Engineer: The target is the hydrogenase maturation factor HypA from Shewanella: MHEFSIVEALLEQCERLAREQGAIGVTQVKVQLGEVSGVEPSLLATAFDGFKLGSLCERAELELEIVPLTLACNDCGASGPAHNRSMICPQCQGINTRTLTGEELLLARLELELPGDTSPLSAN

The starting design is a 92-residue minibinder: QRLIIDLPGRRWRLDAEEYLEAFAALPPPFPEDVVEEAFREFFRAAIQSEEGRRAFREAFREFFRRLRDHPDDAEEVLRRFHQASRDWIRRQ

Structure prediction before any mutation:
């Protein structure tokens, strides 16, 4: 369910951005997906492939970049990768931590196809 | 001609909150597992063809639209989704 809702929102945003640029199609969509986002990557990709049909994104390739969980410690100031997706500081073992990365659900890049310029005044 | 747009991640957060809020407003007789399984069952059947994928997307959009318009009728909204799913599968 999350994956279907996310793909619908993704395609709406991609089409909106493509139209703002005057594009005739979208050829690549890059999404940053945090490893603790709660989104299943394979289902997201499969849903994208199904939902894109009949849209400006019909020929688009989805690229998923998985972003690992990283933390910052509010007690000792250390930052770095979480161990076993634990919210425990890797340096001081404290629990007063905050997430730096790993919860992402972001549209990171679009590749668009624009119409060619074939005006009658073009010589070639 | 090709144009590549690099988007700052923070600015381009995917906004699925209206869909998620609508589903979270489902009344208690709709356990999350039951609703999710209904969507997954239809999707498994529909993914096999281009027509099926389009039918699933339209059913998803209609479910969301009805839930937003008639939040107090969530049981009827889910029943209509199941019926559309079964009707589509039967036609295959």
């Amino acid at each position: 369910m999350h994956e279907f809702s996310i793909v619908e929102a993704l395609l709406e945003q991609c089409e909106r951005l493509a139209r703002e640029q005057g594009a005739i199609g979208v050829t690549q969509v890059k999404v940053q997906l945090g490893e603790v986002s709660g989104v299943e990557p394979s289902l997201l990709a499969t849903a994208f492939d199904g939902f894109k049909l009949g849209s400006l994104c019909e020929r688009a390739e989805l690229e998923l970049e998985i972003v690992p969980l990283t933390l910052a410690c509010n007690d000792c100031g250390a930052s770095g990768p979480a161990h076993n997706r634990s919210m425990i500081c890797p340096q001081c073992q404290g629990i007063n931590t905050r997430t730096l990365t790993g919860e992402e659900l972001l549209l990171a890049r679009l590749e668009l196809e624009l119409p060619g310029d074939t005006s009658p005044l073009s010589a070639n | 001609q090709r144009l590549i747009i690099d988007l700052p991640g923070r600015r381009w957060r995917l906004d699925a909150e209206e869909y998620l809020e609508a589903f979270a407003a489902l009344p208690p007789p709709f356990p999350e597992d039951v609703v999710e399984e209904a969507f997954r069952e239809f999707f498994r059947a529909a993914i096999q063809s281009e027509e099926g994928r389009r039918a699933f997307r339209e059913a998803f959009r209609e479910f969301f639209r009805r839930l937003r318009d008639h939040p107090d009728d969530a049981e009827e909204v889910l029943r209509r989704f199941h019926q559309a799913s079964r009707d589509w599968i039967r036609r295959q």

How does it sit on the target?

Analyst: The structures and binding changes here are computed predictions, not observations. The binder's first strand and the loop after it form backbone hydrogen bonds along the target strand from L105 to L114. The binder's helices gather around the target's N-terminal helix, with binder F39, F43, F56 and F60 surrounding target F4, and binder R57 and R61 forming salt bridges to target E8.

Engineer: Can D6Q, L7Y and R13Y together be regarded as beneficial for binding?

Analyst: No, they are predicted to be inconsequential. Binder Y7 reaches further than leucine, adding target L17 and L110. But Q6 gives up the salt bridge to target R109, Y13 leaves target L106, and binder W12 and L14 lose backbone hydrogen bonds. Gains and losses may cancel, and the starting design remains the running best.

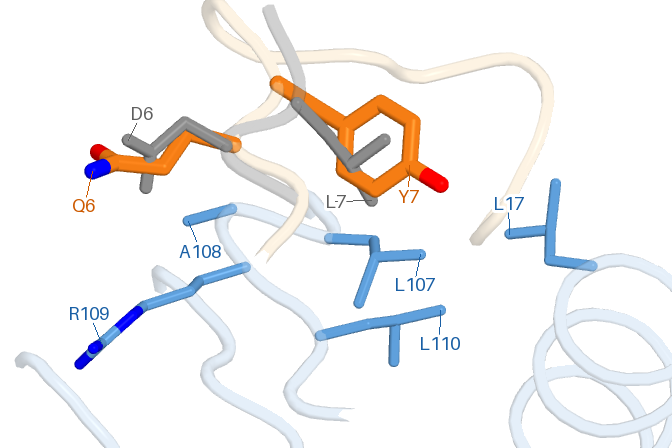
L7Y and D6Q are shown with old side chains in gray, new ones in orange, and target L17, L107, A108, R109 and L110 in blue. The close-ups each come from a single predicted structure, whose polar contacts are dashed; a bond that most other predictions lack is treated as absent in the text.

Engineer: Should the F39Y design bind worse than the running best?

Analyst: No, it is expected to bind about the same, and it is not kept. Tyrosine lies against target M1 and F4 as phenylalanine does, which suggests the ring does the work and the hydroxyl adds little.

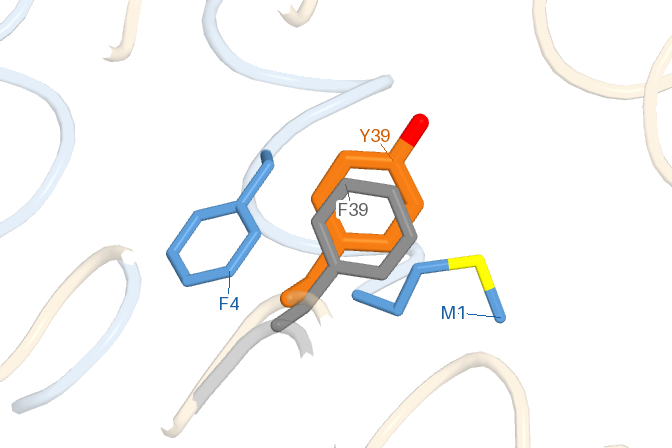
F39Y is shown beside target M1 and F4.

Engineer: Does combining R2K, F39Y and R61W improve or worsen binding?

Analyst: It worsens predicted binding. This design cannot be placed reliably, so its contacts are unknown. In the running best, binder R2 pairs with target E111 and binder R61 with target E8. Since F39Y alone is neutral, suspicion falls on the shorter lysine or the bulky, uncharged tryptophan.

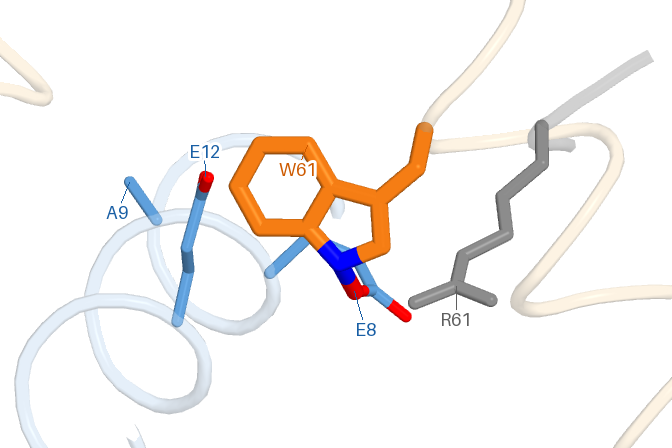
R61W is shown near target E8, A9 and E12.

Engineer: Is binding lower or higher after R53G?

Analyst: Higher, by prediction, so this becomes the running best. The arginine rests on target G50 and L53, which glycine only grazes. Binder F43 now reaches target F51, binder I47 target G50, and binder E50 target G54, although binder R57 loses its hydrogen bond to the backbone of target F51. Removing a long side chain may let the helices settle closer.

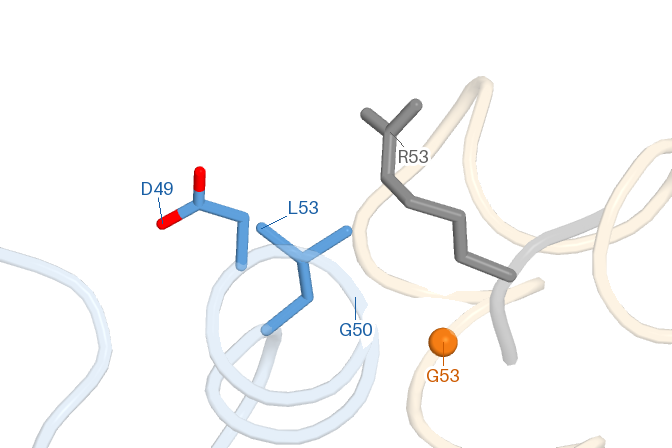
R53G is shown with target D49, G50 and L53.

Engineer: Following Q1M, Y19E and R54N, how does the binder compare with the running best?

Analyst: It is predicted to bind far worse, with no dependable placement. Beforehand, binder Q1 bonds to target L114 through its backbone, binder Y19 lies on target S5, and binder R54 hardly meets the target. Y19E may bring a negative charge too near target E8 and E12, but its effect is not isolated.

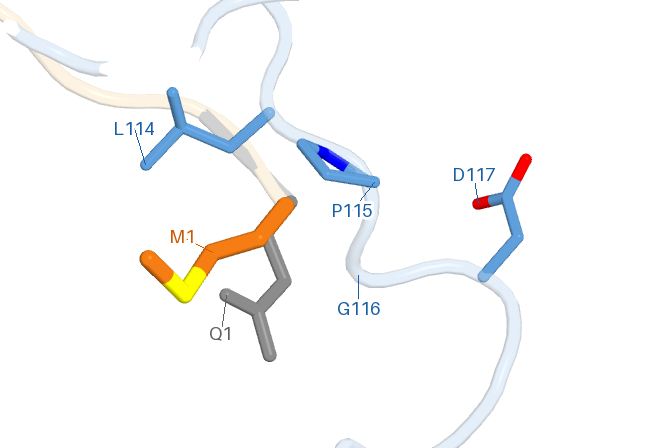
Q1M is shown beside target L114, P115, G116 and D117.

Engineer: Can D6G, A16V and R57N be counted as beneficial?

Analyst: No, they are predicted to be strongly detrimental, and the bound arrangement is uncertain. They remove the charges linking binder D6 to target R109 and binder R57 to target E8 and E15. Valine also adds bulk where binder A16 fits against target S5 and I6. Any of these could contribute.

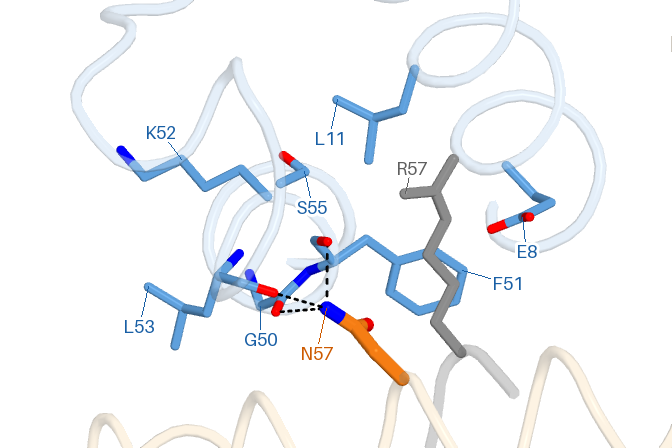
R57N is shown among target residues including E8, L11 and F51.

Engineer: Should a design with R54K, F60V and R61I bind worse than the running best?

Analyst: Yes, far worse in the prediction, which gives no trustworthy pose. Binder F60 covers target F4, S5, E8 and F51, a span valine is probably too small for. Isoleucine cannot keep binder R61's salt bridge to target E8, while R54K preserves the charge at a marginal contact. Their shares of the loss cannot be separated here.

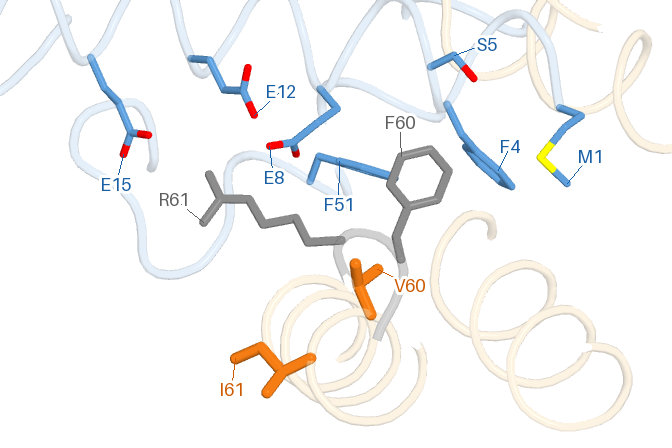
F60V and R61I are laid onto the earlier design's pose, near target residues including F4, S5, E8 and F51.

Engineer: Do F39M and R57V improve or worsen binding?

Analyst: They worsen computed binding. Binder M39 only brushes target M1 and F4. Binder V57 keeps target F51 but loses target L11 and the salt bridges to E8 and E15. Binder F43 and I47 also lose contacts around target G50, so the helical face appears to loosen, through either mutation or both.

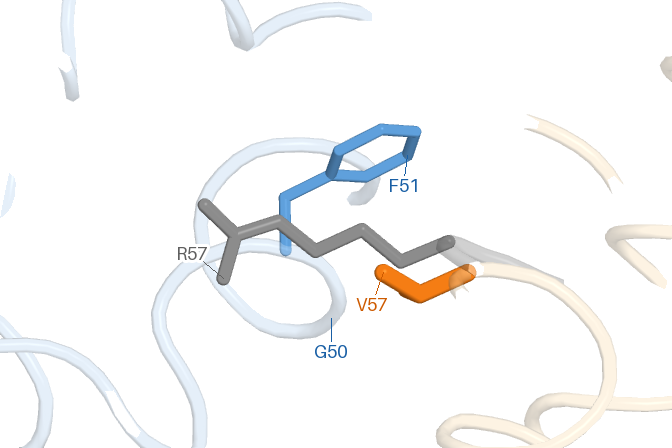
R57V is shown near target G50 and F51, with the old binder laid onto the new pose.

Engineer: Is binding lower or higher after R57Q alone?

Analyst: Much lower, as modelled, and the binder's position becomes uncertain. Arginine lays its long chain across target L11 and F51 and presents a positive charge to target E8 and E15. Glutamine is shorter and neutral, so reach and charge probably matter, which also fits the designs carrying asparagine or valine here.

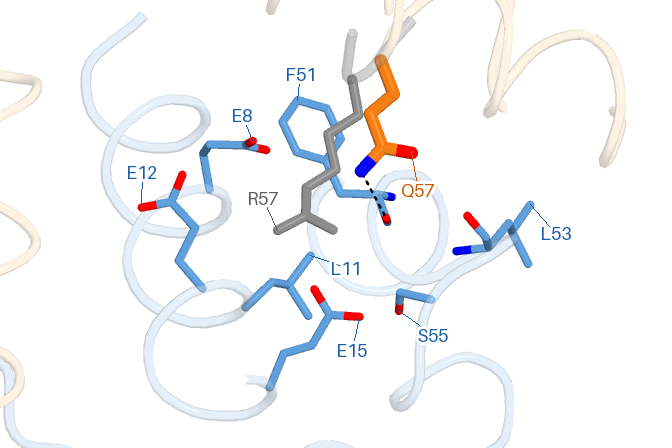
R57Q is shown among target residues including E8, L11, E15 and F51.

Engineer: Following Q1R, F39W and F56M, how does the design compare with the running best?

Analyst: It is expected to bind far worse, and its new contacts cannot be read reliably. F56M removes a ring from against target F4 and F51, while tryptophan may crowd target M1 and F4. The backbone bond from binder position 1 to target L114 needs no particular side chain, but Q1R cannot be cleared either.

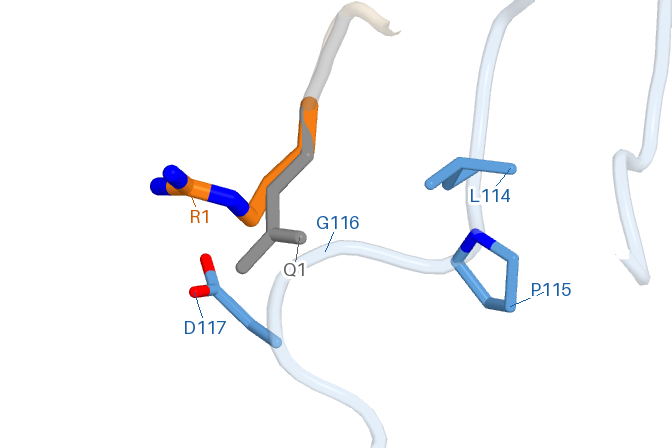
Q1R is shown beside target L114, P115, G116 and D117.

Engineer: Can L3V, L14I and R86Q be regarded as beneficial?

Analyst: Yes, the predicted benefit is large, and all three join R53G in the running best. Binder I14 keeps leucine's contacts with target L10 and L105, including the backbone bond, and adds target I6, A9, V31 and L106. Isoleucine branches nearer the backbone, which may suit this hydrophobic groove between helix and strand. Binder V3 loses packing against target Q21 and L112, and position 86 has no lasting contact either way. L14I is thus the likeliest contributor, though it is not isolated.

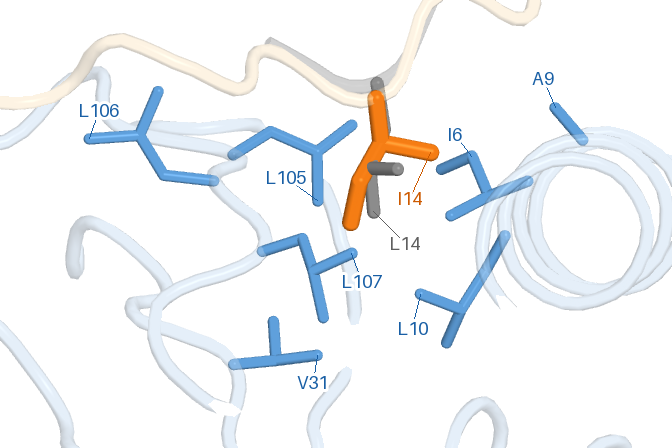
L14I is shown with target I6, A9, L10, V31 and L105 to L107.

Engineer: Should the design with D6E, F39N and F60L bind worse than the running best?

Analyst: Yes, it is computed to be far worse, with no clear way of sitting on the target. D6E retains the charge that pairs with target R109. The other mutations each remove an aromatic ring from target M1 and F4, which seems the more probable cause.

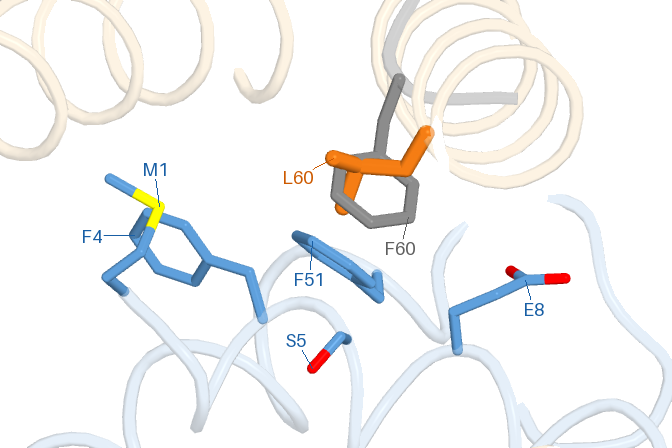
F60L is shown with target M1, F4, S5, E8 and F51.

Engineer: Does V3I improve or worsen binding?

Analyst: Neither; the prediction looks neutral, so valine stays. Isoleucine keeps the backbone bond to target L112 and restores side-chain contact with target Q21 and L112. That extra packing apparently counts for little at this position.

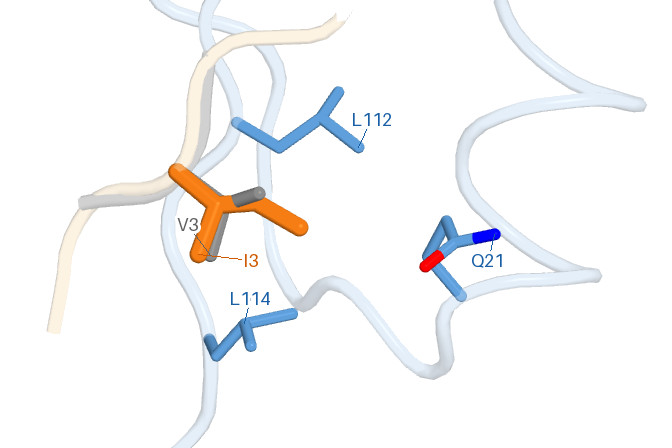
V3I is shown beside target Q21, L112 and L114.

Engineer: Is binding lower or higher after F60V alone?

Analyst: Predicted binding is much lower, and no convincing pose emerges. Phenylalanine spans target M1, F4, S5, E8 and F51, so valine probably leaves a hollow in the middle of the helical interface. This mutation suffices for a large loss, consistent with the earlier designs that replace the same ring.

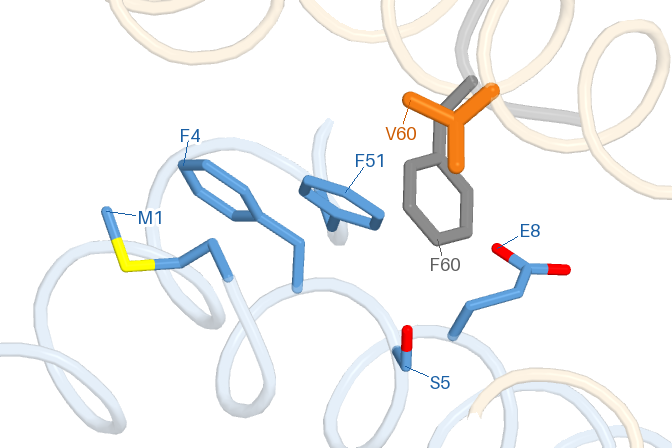
F60V is shown with target M1, F4, S5, E8 and F51.

Engineer: Following F39V and F64L, how does the binder compare with the running best?

Analyst: It binds far worse in the model. Binder V39 still touches target M1 and F4, and binder L64 gains target S5. However, binder A16 loses target S5, binder F60 loses target E8, and the salt bridge from binder R40 to target E3 disappears. The smaller side chains may shift the binder's helices, but neither can be blamed alone.

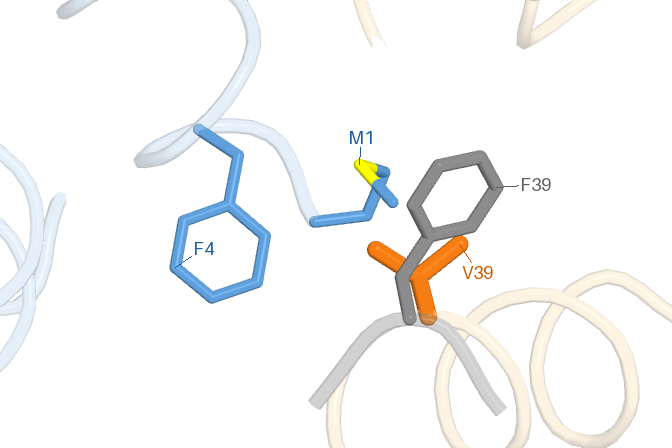
F39V is shown beside target M1 and F4.

Engineer: Can L7G be considered beneficial?

Analyst: No, it is predicted to be inconsequential, and leucine stays. Glycine gives up side-chain contact with target L107 and A108 but keeps the backbone hydrogen bond to A108. Together with the neutral design containing L7Y, this suggests the side chain here matters little.

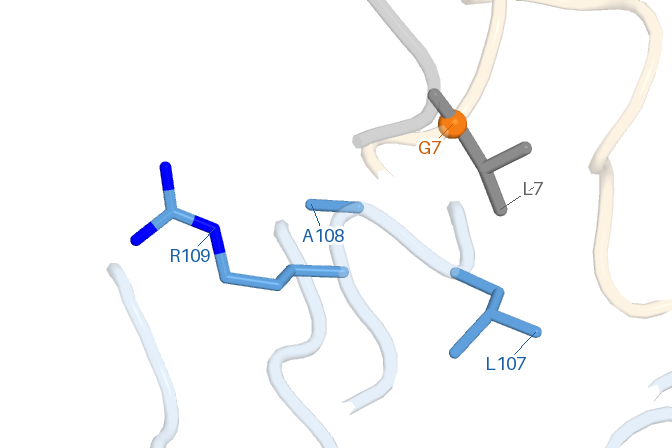
L7G is shown with target L107, A108 and R109.

Engineer: Should the design with Q1H and I14L bind worse than the running best?

Analyst: Yes, far worse by prediction. Histidine keeps the backbone bond to target L114, while leucine at binder position 14 loses target I6, A9 and V31. That again points to isoleucine's shape filling the groove, although a cost from Q1H cannot be excluded.

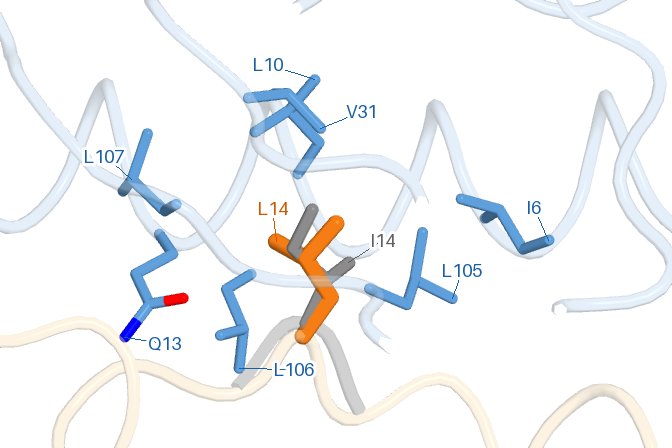
I14L is shown among target residues including I6, L10, V31 and L105.

Engineer: Do R54I and R61K improve or worsen binding?

Analyst: They improve predicted binding, and both enter the running best. Binder I54 settles against target G54, which arginine only skims, and a compact nonpolar side chain may suit the exposed backbone there. Binder K61 still touches target E8 but loses the salt bridge. The contacts do not fully explain the gain or assign it to either mutation.

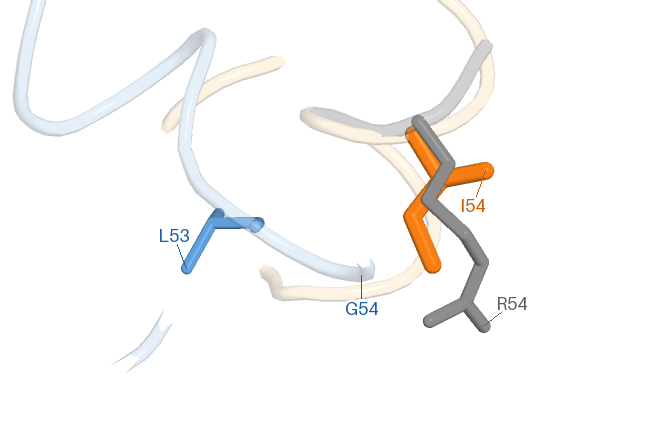
R54I is shown beside target L53 and G54.

Engineer: Is binding lower or higher after F39M and F64M?

Analyst: Lower, as computed, so neither is kept. Binder M39 still meets target M1 and F4, and position 64 stays at the fringe of target S5. Binder F60 does lose target E8, so the replaced rings may help position it, though the contacts explain little else.

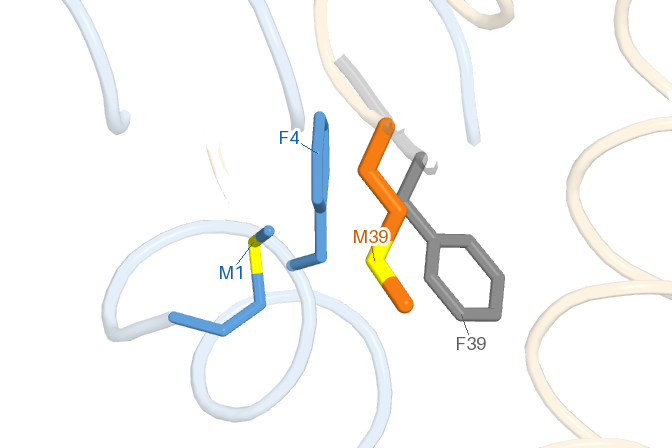
F39M is shown beside target M1 and F4.

Engineer: Which design is best overall?

Analyst: The one carrying L3V, L14I, R53G, R54I, R61K and R86Q: QRVIIDLPGRRWRIDAEEYLEAFAALPPPFPEDVVEEAFREFFRAAIQSEEGGIAFREAFKEFFRRLRDHPDDAEEVLRRFHQASQDWIRRQ

It is predicted to bind far better than the starting design, and its interface is modelled with confidence.

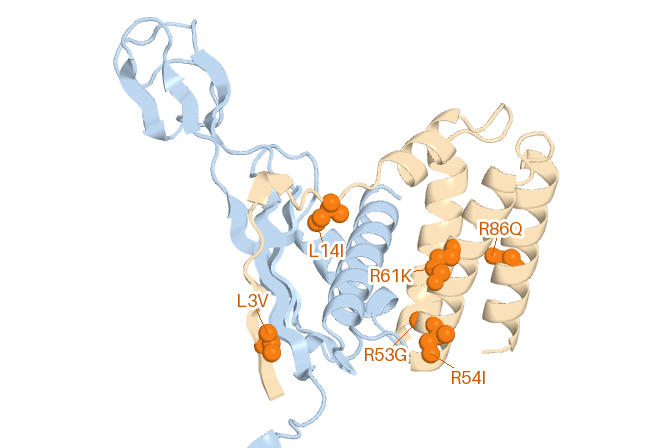
The final complex is shown with the target in pale blue, the binder in pale orange, and side chains that differ from the start as orange spheres.

Engineer: What does this target want from a binder?

Analyst: The predictions favor backbone pairing along target L105 to L114, with latitude in the side chains at binder positions 3 and 7. At binder position 14 they appear to favor isoleucine, reaching target I6, A9 and V31.

On the helical face, the clearest preferences are binder F60, a large ring against target F4 and F51, and binder R57, a long positive side chain for target E8 and E15. Binder F39, F43 and F56 complete the aromatic cluster, with tyrosine tolerated at 39. Near target G50 to G54, glycine is favored over arginine at binder position 53, and binder I54 is favored in combination with K61.

The predictions argue against shrinking binder F60 or making R57 short and neutral. Less firmly, because those mutations come in combinations, they also discourage returning position 14 to leucine, putting tryptophan at 39 or an acid at 19, and removing the rings at 39, 56 or 64.